Biochemist: Our target is a Peptidase S51-like protein from Bacillales, and the sequence we have may be only one domain of it. The S51 family is a family of serine peptidases. The binder is a minibinder of 63 residues.

Target sequence: MSKILLTSNGFFTDVIKQHFLQLIKGHLASKKATIITTASQQKQTNKFAIKAKEDLLRMGFNQVDFTDVEFDKPDSLENYDVIYINGGNPFYLLYHLKKSGADSILKKLAKQDIVFVGVVLEQLFLDKT

Starting design: MNFDEKKIERILEKAKKYSDNPILAFYIAANMAVPEMASTPEEKEELALFFSELFNEYLEEQQ

Backbone model:
């Protein structure tokens, strides 16, 4: 069975990083992650998605990709040990998950040994300018 | 820390009407509950983590 971590802060805090690492079994160097960027109109250029990719790579993941189910085939989601759902509009995300068939794939993956991370709401941290 | 559990249950039941996929239902439920029921960044994170526990418990019960 899969595990989920829902967070409003993503990996901005060490507490959330430690929770996440406790869910993962085995060596990170053998693990692949993808970041679902669909909820943001900025997609893979979203600064929080970019930071999440940097954080996962710094943790030691072998491969970290972006997936946008609005335009990408969702079958690739089956290739990952970690699925990170980036923040944005949750209903826009839901619509495209259903339209692409990714929702059925995620339902299947929930029965496997996968770690899901979901960012709830937009990040609350403002630019420090 | 003391979240209204009956309100959380109602939000979760509403979210389940959007999807029969439990990952999506809990994700939607958390996105509805957090802005409605939490005001500080700390409260929002605590509530999101609470939905994580609810979902992981739900998955274990499906075994």
């Amino acid at each position: 069975m899969s595990k989920i971590l829902l967070t409003s802060n993503g990996f901005f805090t060490d507490v959330i990083k430690q929770h996440f690492l406790q869910l993962i079994k085995g060596h990170l160097a053998s693990k692949k992650a993808t970041i679902i960027t669909t909820a943001s109109q900025q997609k893979q250029t979203n600064k929080f998605a970019i930071k999440a990719k940097e954080d996962l790579l710094r943790m030691g993941f072998n491969q970290v990709d972006f997936t946008d189910v609005e335009f990408d085939k969702p079958d690739s989601l089956e290739n990952y040990d970690v699925i990170y759902i980036n923040g944005g509009n949750p209903f826009y995300l839901l619509y495209h998950l259903k339209k692409s068939g990714a929702d059925s794939i995620l339902k299947k993956l929930a029965k496997q040994d996968i770690v899901f991370v979901g960012v709830v709401l937009e990040q609350l941290f403002l630019d420090k300018t | 820390m003391n979240f209204d559990e009956k309100k959380i249950e109602r939000i979760l039941e509403k979210a389940k009407k959007y999807s029969d996929n439990p990952i999506l239902a809990f994700y939607i439920a958390a996105n509805m509950a957090v802005p409605e029921m939490a005001s500080t960044p700390e409260e929002k994170e605590e509530l999101a983590l609470f939905f994580s526990e609810l979902f992981n418990e739900y998955l274990e019960e499906q075994q």

Where on the target does the binder sit?

Structural biologist: On a mostly greasy surface with a charged rim. The target contributes a strand from Lys3 to Thr7, more strand residues at Ile85, Phe116 and Gly118 to Val120, and helices carrying Pro90 to Lys98 and Asp103 to Lys111. The binder's second helix lies over the nonpolar part, with Tyr27 among the target's Ile85, Pro90, Leu93, Gly118 and Val119. Its third helix follows the Lys3 to Thr7 strand. Near the rim, the binder's Asp20 forms a salt bridge with the target's Lys107. Keep in mind that the structures and the binding calls are all computed; none of this has been measured.

Biochemist: The first mutant has one mutation, tyrosine 18 to lysine, in the first helix. What does it do?

Structural biologist: Tyr18 packs against the target's Phe91 and Leu94, and its backbone hydrogen-bonds to Lys98. With lysine, predicted affinity is essentially unchanged, so the working design stays as it is. Lys18 keeps the backbone hydrogen bond and the contact with Phe91 but gives up Leu94. The ring is probably not essential here.

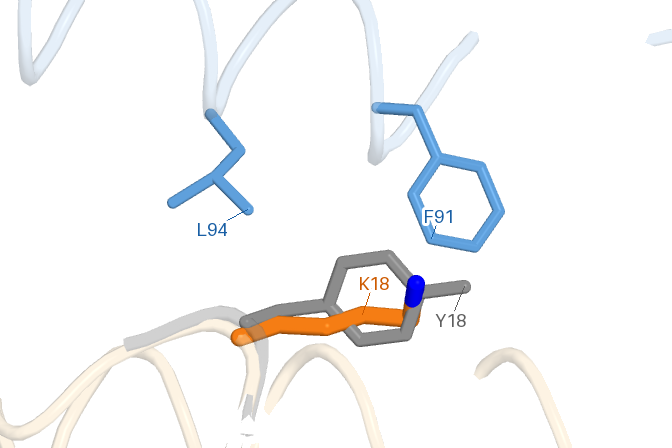
Tyrosine 18 to lysine, with the old side chain gray, the new one orange and the target's Phe91 and Leu94 blue. Only one of the repeated predictions is pictured each time, with dashes for its possible hydrogen bonds; only those that persist from model to model count as bonds in the text.

Biochemist: Next, four mutations together: serine 19 to glycine, glutamate 45 to alanine, alanine 48 to isoleucine and leucine 59 to glutamate.

Structural biologist: Ser19 makes only slight contact with the target. Glu45 is busy: it hydrogen-bonds with Thr7, Ser8 and Asn9 and rests against Ile16. Ala48 sits on Leu6 and Thr7, and Leu59 on Met1. This mutant is expected to be a much weaker binder, and it is dropped. Ala45 has no lasting contact with the target, while Ile48 gains Ser8 and Val120. Losing the acid at 45 is a plausible cause, but the four mutations can't be separated.

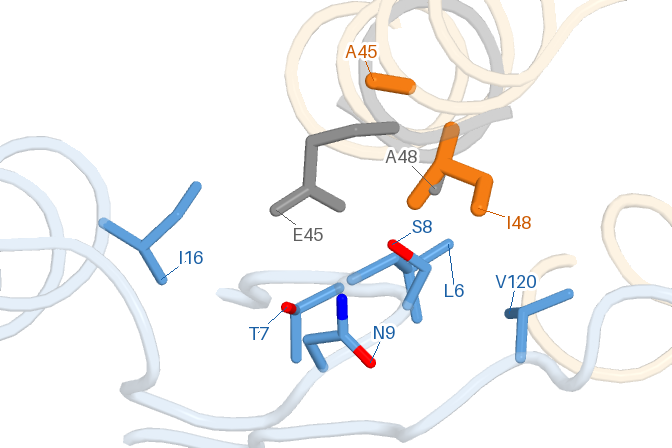
Alanine 48 to isoleucine and glutamate 45 to alanine, near the target's Leu6, Thr7, Ser8, Asn9, Ile16 and Val120.

Biochemist: Another set of four: phenylalanine 26 to tyrosine, proline 35 to methionine, leucine 49 to isoleucine and glutamine 63 to arginine.

Structural biologist: Phe26 only grazes the target's Leu6, and Pro35 has no steady contact. Leu49 packs on Ile16, and Gln63 on Met1. Predicted affinity hardly moves, so the set is not kept. Met35 picks up Leu121, Ile49 holds Ile16 more loosely, and Arg63 still covers Met1. Most of these swaps keep a similar character, which may be why little changes, though opposing effects could also cancel.

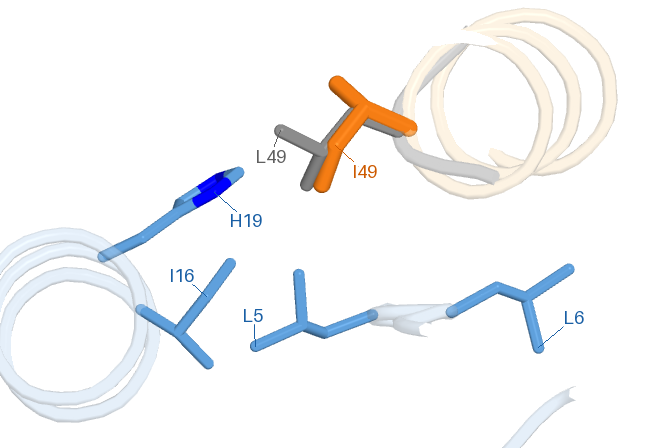
Leucine 49 to isoleucine, with the target's Leu5, Leu6, Ile16 and His19.

Biochemist: Now a single mutation in the second helix, methionine 32 to tyrosine.

Structural biologist: Met32 lies at the edge of the site, just reaching the target's Phe91. The tyrosine mutant is expected to be a weaker binder, and the working design stands. Tyr32 packs against Leu126 instead. The contacts don't explain the drop; they show only that a new contact is no guarantee of a gain.

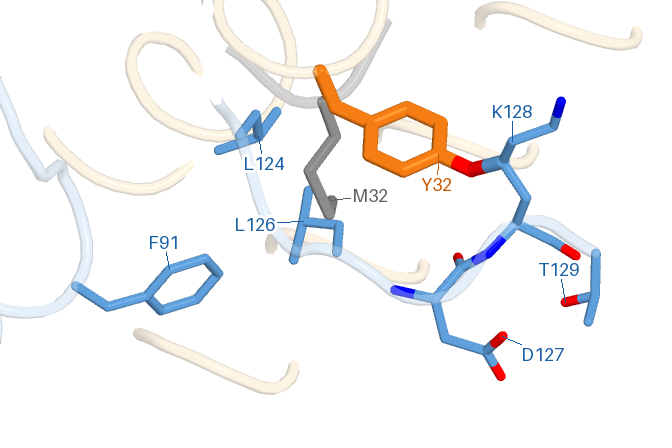
Methionine 32 to tyrosine, with the target's Phe91, Leu124, Leu126, Asp127, Lys128 and Thr129.

Biochemist: On the third helix, phenylalanine 55 to tyrosine?

Structural biologist: Phe55 packs on the target's Ile4, beside Ser2 and Lys3. Here predicted affinity rises, and tyrosine 55 joins the working design. The new side chain still covers Ile4, adds Lys3 and hydrogen-bonds with Ser2. Nearby, Asn56 loses its hydrogen bond to the backbone of Ile4, and Glu60 its salt bridge with Lys3. A likely reason for the gain is that tyrosine keeps the aromatic ring and adds a polar group where the target has a polar partner.

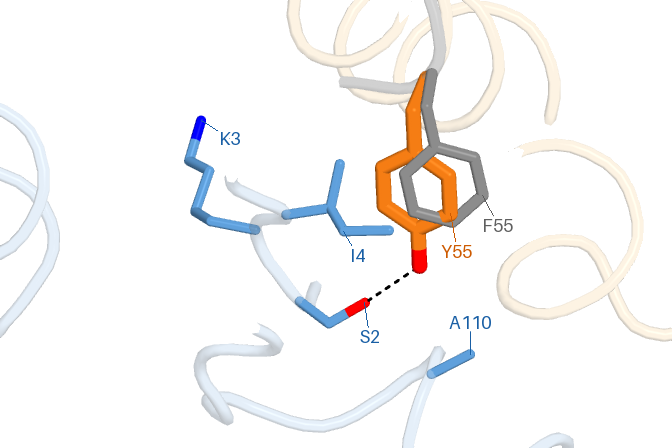
Phenylalanine 55 to tyrosine, with the target's Ser2, Lys3, Ile4 and Ala110.

Biochemist: With Tyr55 in place, take serine 19 to asparagine, in the loop after the first helix.

Structural biologist: Ser19 sits close to the target's Leu94 and Asp103 without really engaging either. The asparagine mutant comes out level with the working design, so serine stays. Asn19 does hydrogen-bond with Lys98, but Tyr18 loses its packing on Phe91 and Leu94, and Tyr27 its hydrogen bond to the backbone of Val119. The gain and the losses may offset each other.

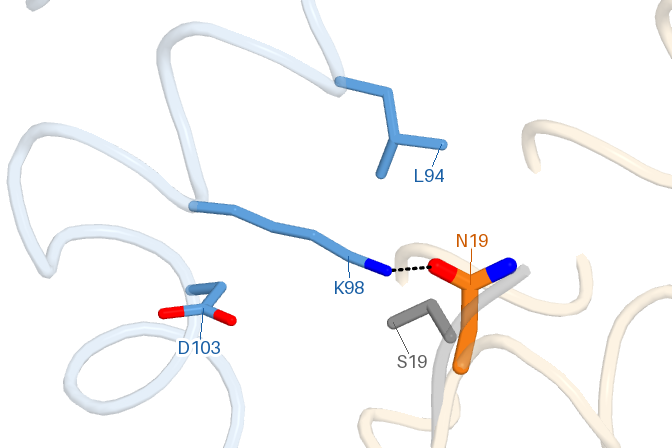
Serine 19 to asparagine, with the target's Leu94, Lys98 and Asp103.

Biochemist: Isoleucine 23 to alanine comes next, at the start of the second helix.

Structural biologist: Ile23 packs among three nonpolar target residues, Leu106, Ala110 and Phe116. Predicted affinity falls with alanine, and the mutation is not carried forward. Ala23 touches only Phe116, although Tyr27 gains Leu6. Alanine probably offers too little nonpolar surface for this spot.

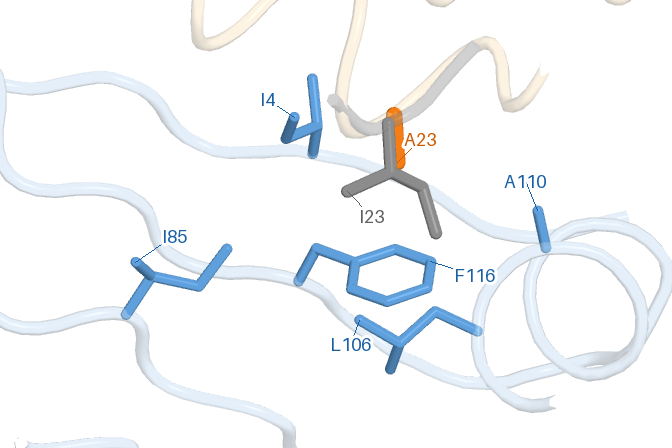
Isoleucine 23 to alanine, with the target's Ile4, Ile85, Leu106, Ala110 and Phe116.

Biochemist: The same position appears in a group of four: tyrosine 18 to isoleucine, isoleucine 23 to tyrosine, alanine 48 to valine and serine 52 to valine.

Structural biologist: We have met Tyr18, Ile23 and Ala48. Ser52 packs on the target's Ile4 and hydrogen-bonds to the backbone of Leu6. Together, the four make what is expected to be a far weaker binder, and none is kept. Tyr23 reaches Ser2, Ile4, Ala110 and Phe116, and Val48 adds Val120. Val52 packs on the strand but can't make the side-chain hydrogen bond, and Tyr27 loses Pro90 and Leu93. That disturbance around Tyr27 may matter, but no single mutation can be blamed.

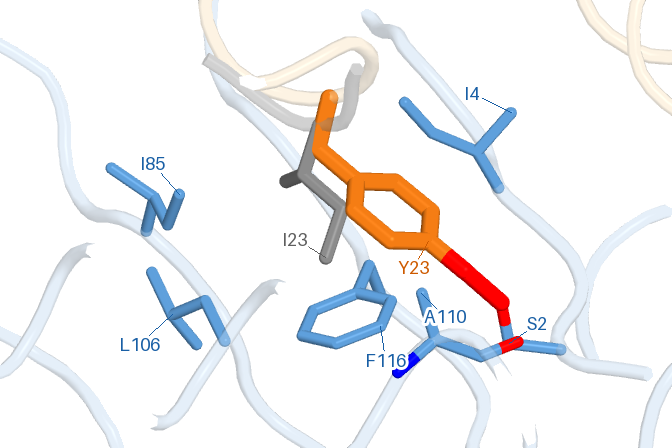
Isoleucine 23 to tyrosine, with the target's Ser2, Ile4, Ile85, Leu106, Ala110 and Phe116.

Biochemist: Then glutamate 45 alone, to serine.

Structural biologist: Glu45 hydrogen-bonds with the target's Thr7 and Ser8, through both its side chain and its own backbone, and packs on Ile16. The serine mutant is predicted to bind less well, and glutamate stays. Ser45 is left with faint contact to Ser8 and Ile16. Serine is polar but short and uncharged, so it likely can't replace what the acid does here.

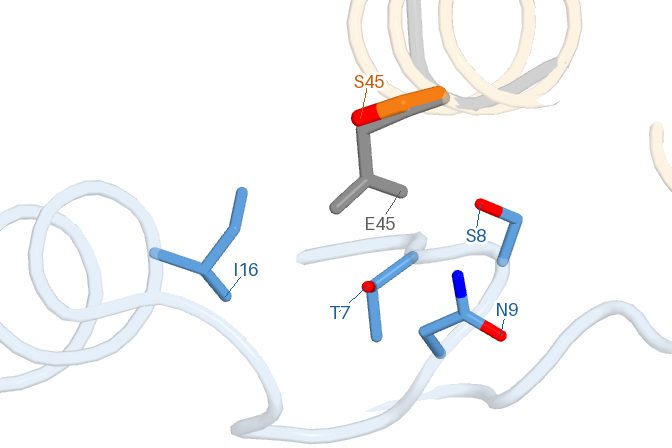
Glutamate 45 to serine, with the target's Thr7, Ser8, Asn9 and Ile16.

Biochemist: Back to position 23, this time isoleucine 23 to valine.

Structural biologist: The starting point is the same isoleucine, packed on Leu106, Ala110 and Phe116. With valine, predicted affinity goes up, and the mutation enters the working design. Yet Val23 packs only on Phe116, just as alanine does, so the contacts don't account for the gain. Perhaps an intermediate size suits the spot.

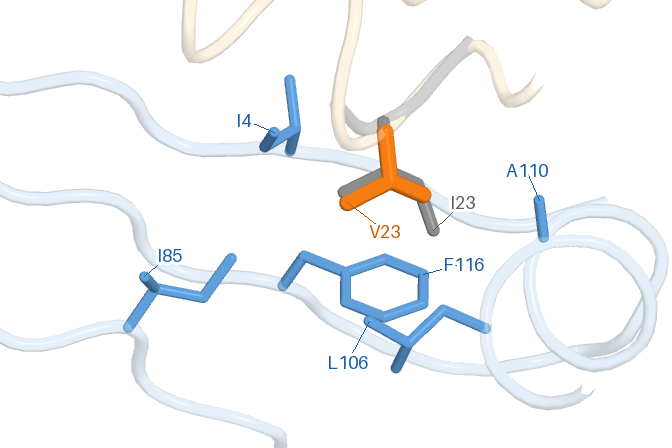
Isoleucine 23 to valine, with the target's Ile4, Ile85, Leu106, Ala110 and Phe116.

Biochemist: And isoleucine 28 to leucine, one turn or so further along?

Structural biologist: Ile28 packs on the target's Phe91 and Leu94. The change makes no real difference to predicted affinity, and isoleucine remains. Leu28 keeps Phe91 and trades Leu94 for Pro90. One nonpolar side chain of the same size replaces another, which fits a neutral result.

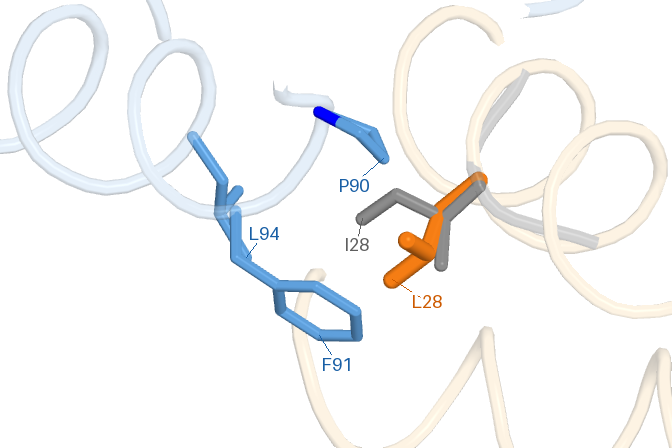
Isoleucine 28 to leucine, with the target's Pro90, Phe91 and Leu94.

Biochemist: Four at once again: leucine 24 to phenylalanine, alanine 30 to leucine, lysine 44 to valine and tyrosine 55 to threonine.

Structural biologist: Leu24 packs on the target's Leu97 and Asp103, and Ala30 on Val120. Lys44 forms a salt bridge with Glu122, and Tyr55 has its hydrogen bond with Ser2. Predicted affinity drops steeply, and the whole group is left out. Phe24 gains Leu93 and Leu94, and Leu30 gains Leu6, but Val44 loses the salt bridge and Thr55 keeps only Ile4. The lost polar links could be part of the cause, though the group hides each share.

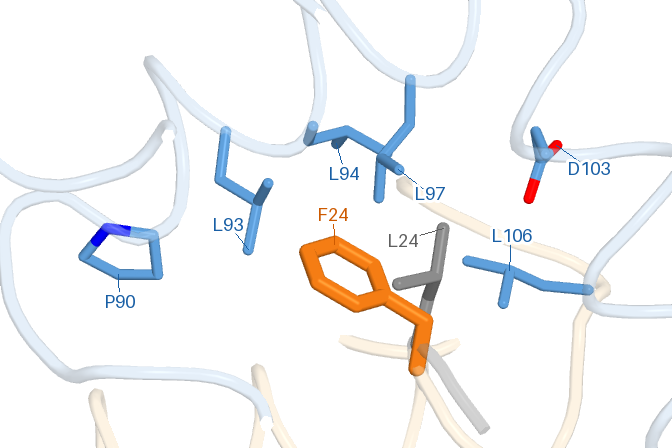
Leucine 24 to phenylalanine, with the target's Pro90, Leu93, Leu94, Leu97, Asp103 and Leu106.

Biochemist: What about valine 34 to phenylalanine, near the end of the second helix?

Structural biologist: Val34 makes one contact, with the target's Val120. The phenylalanine mutant is expected to be a weaker binder, so valine stays. Phe34 touches more of the target, adding Ser8 and Glu122, while Tyr27 swaps Pro90 for Val119. The larger ring may be too bulky here.

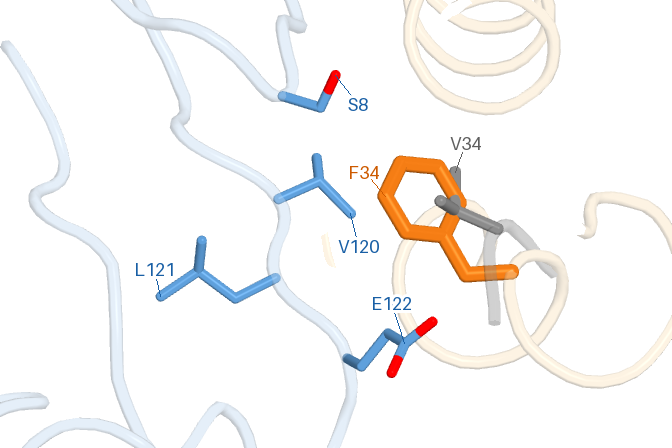
Valine 34 to phenylalanine, with the target's Ser8, Val120, Leu121 and Glu122.

Biochemist: The next mutant combines tyrosine 27 to isoleucine, proline 35 to tryptophan, alanine 48 to lysine and tyrosine 55 to leucine.

Structural biologist: Tyr27 is central: it packs on the target's Ile85, Pro90, Leu93 and Gly118, and its side chain hydrogen-bonds to the backbone of Val119. Pro35 touches nothing steadily, Ala48 covers Leu6 and Thr7, and Tyr55 covers Lys3 and Ile4. Predicted affinity collapses, and the group is discarded. The model can't place this binder reliably, so there are no new contacts to interpret. Removing two interface tyrosines may contribute, but that is not isolated.

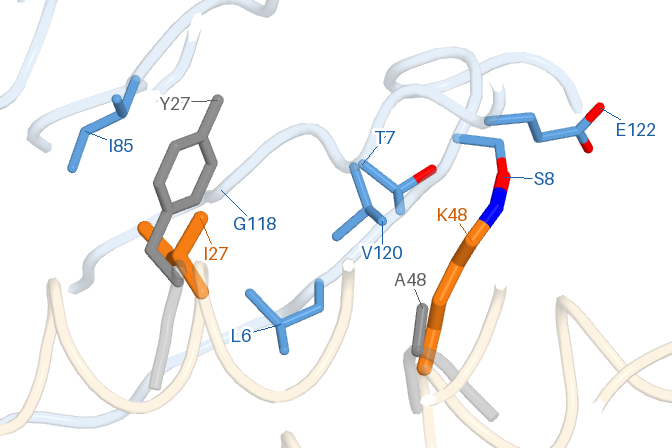
Tyrosine 27 to isoleucine and alanine 48 to lysine, with the target's Leu6, Thr7, Ser8, Ile85, Gly118, Val120 and Glu122.

Biochemist: Then position 27 by itself, tyrosine 27 to glutamine.

Structural biologist: The same tyrosine contacts are at stake. On its own, the mutation lowers predicted affinity, and tyrosine is retained. Gln27 packs only on Leu6 and Ile85, and the hydrogen bond to Val119 is gone. Nearby, Tyr18, Leu24 and Ile28 each lose a contact. A polar chain without a ring is probably a poor match for this nonpolar pocket.

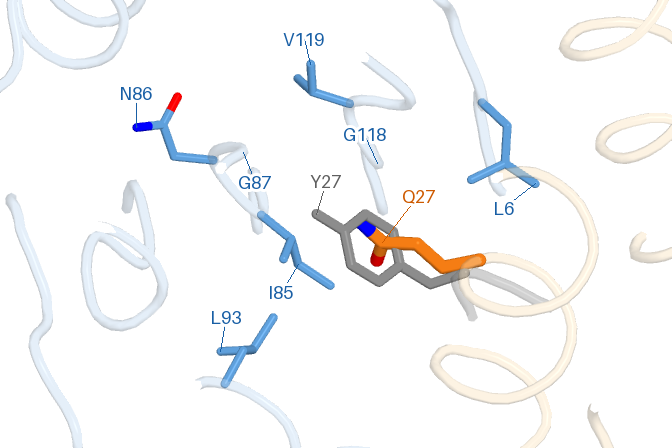
Tyrosine 27 to glutamine, with the target's Leu6, Ile85, Asn86, Gly87, Leu93, Gly118 and Val119.

Biochemist: Glutamate 45 once more, now to aspartate.

Structural biologist: Glu45 still holds Thr7, Ser8 and Asn9 of the target. Aspartate scarcely alters the predicted affinity, and glutamate is kept. Asp45 hydrogen-bonds with Thr7 and Asn9, and to the backbone of Ser8 and Asn9, while still packing on Ile16. Keeping the negative charge is the likely reason it is tolerated.

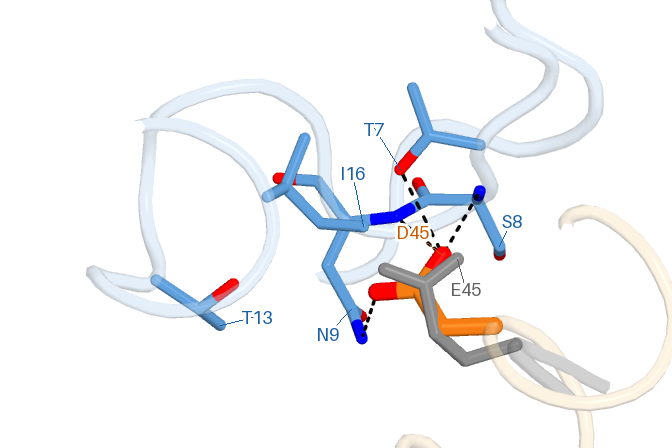
Glutamate 45 to aspartate, with the target's Thr7, Ser8, Asn9, Thr13 and Ile16.

Biochemist: Phenylalanine 26 to alanine?

Structural biologist: Phe26 has only marginal contact with the target's Leu6. Even so, the alanine mutant is predicted to be a weaker binder, and phenylalanine stays. Ala26 has the same marginal contact, so the interface doesn't explain the loss. The ring may instead help pack the binder's own helices together.

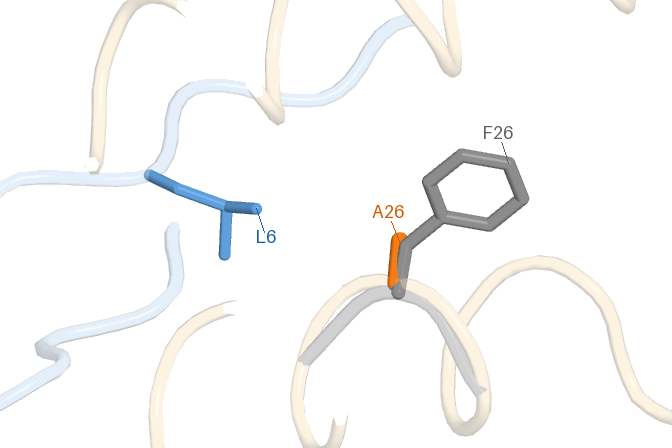
Phenylalanine 26 to alanine, with the target's Leu6.

Biochemist: Now leucine 24 to methionine, isoleucine 28 to leucine, asparagine 31 to histidine and leucine 59 to methionine, all together.

Structural biologist: Leu24 packs on the target's Leu97 and Asp103, Ile28 on Phe91 and Leu94, Asn31 on Pro90, Val120 and Phe125, and Leu59 on Ser2. The combination is expected to be a stronger binder, and all four enter the working design. Met24 now spans Leu93, Leu94 and Leu97, and Leu28 covers Pro90 and Phe91. His31 hydrogen-bonds to the backbone of Val119, and Met59 packs on Met1 and Ala110. Better nonpolar cover plus that hydrogen bond may explain the gain. Leucine 28 was neutral alone, and the other three were never tested singly, so the credit stays shared.

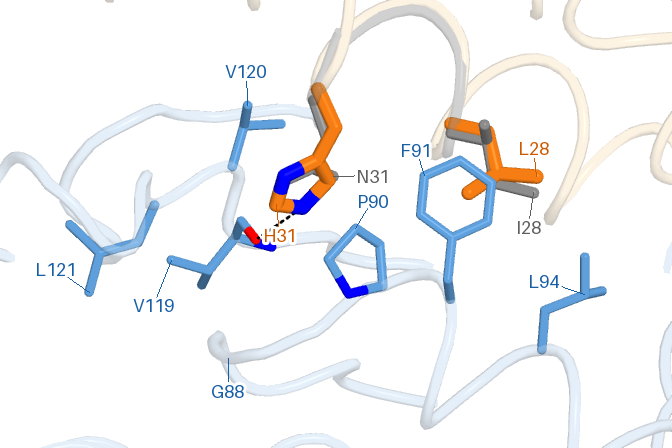
Asparagine 31 to histidine and isoleucine 28 to leucine, with the target's Gly88, Pro90, Phe91, Leu94, Val119, Val120 and Leu121.

Biochemist: So which design ends up best?

Structural biologist: This last one. It carries tyrosine 55, valine 23, methionine 24, leucine 28, histidine 31 and methionine 59, and its predicted affinity is far above that of the starting design. Whether it binds in reality is unknown.

Final design: MNFDEKKIERILEKAKKYSDNPVMAFYLAAHMAVPEMASTPEEKEELALFFSELYNEYMEEQQ

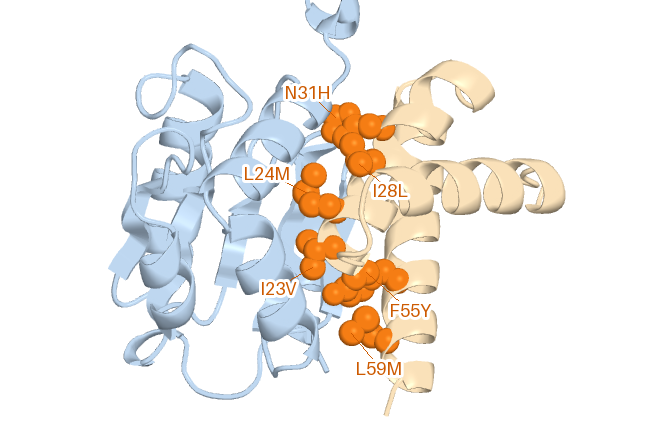
The whole final complex, with the target pale blue, the binder pale orange and the side chains that differ from the start as orange spheres.

Biochemist: What, then, does this target want from a binder?

Structural biologist: The predictions favor an aromatic residue with a polar group at 27, set among the target's Ile85, Pro90 and Gly118 and bonded to the backbone of Val119; glutamine there costs affinity. They favor an acid at 45, facing Thr7 and Ser8: aspartate is tolerated, serine is not. At 55, tyrosine beats phenylalanine beside Ser2 and Ile4. At 23, valine does better than isoleucine, and alanine does worse.

Biochemist: And around those positions?

Structural biologist: Nonpolar side chains at 24, 28 and 59 suit the greasy surface, and histidine at 31 may help, though the evidence for methionine 24, histidine 31 and methionine 59 comes only from the combined mutant. Positions 18 and 19 look forgiving, since lysine and asparagine there change little. The predictions advise against tyrosine at 32, phenylalanine at 34 and alanine at 26. Replacing Ala48, Lys44 or Ser52 appears only in groups that failed, so caution is reasonable but the blame is unproven. The broader lesson is that added contacts don't reliably bring added affinity: phenylalanine 34 touches more of the target and is predicted to bind less well, while valine 23 touches less and is predicted to bind better.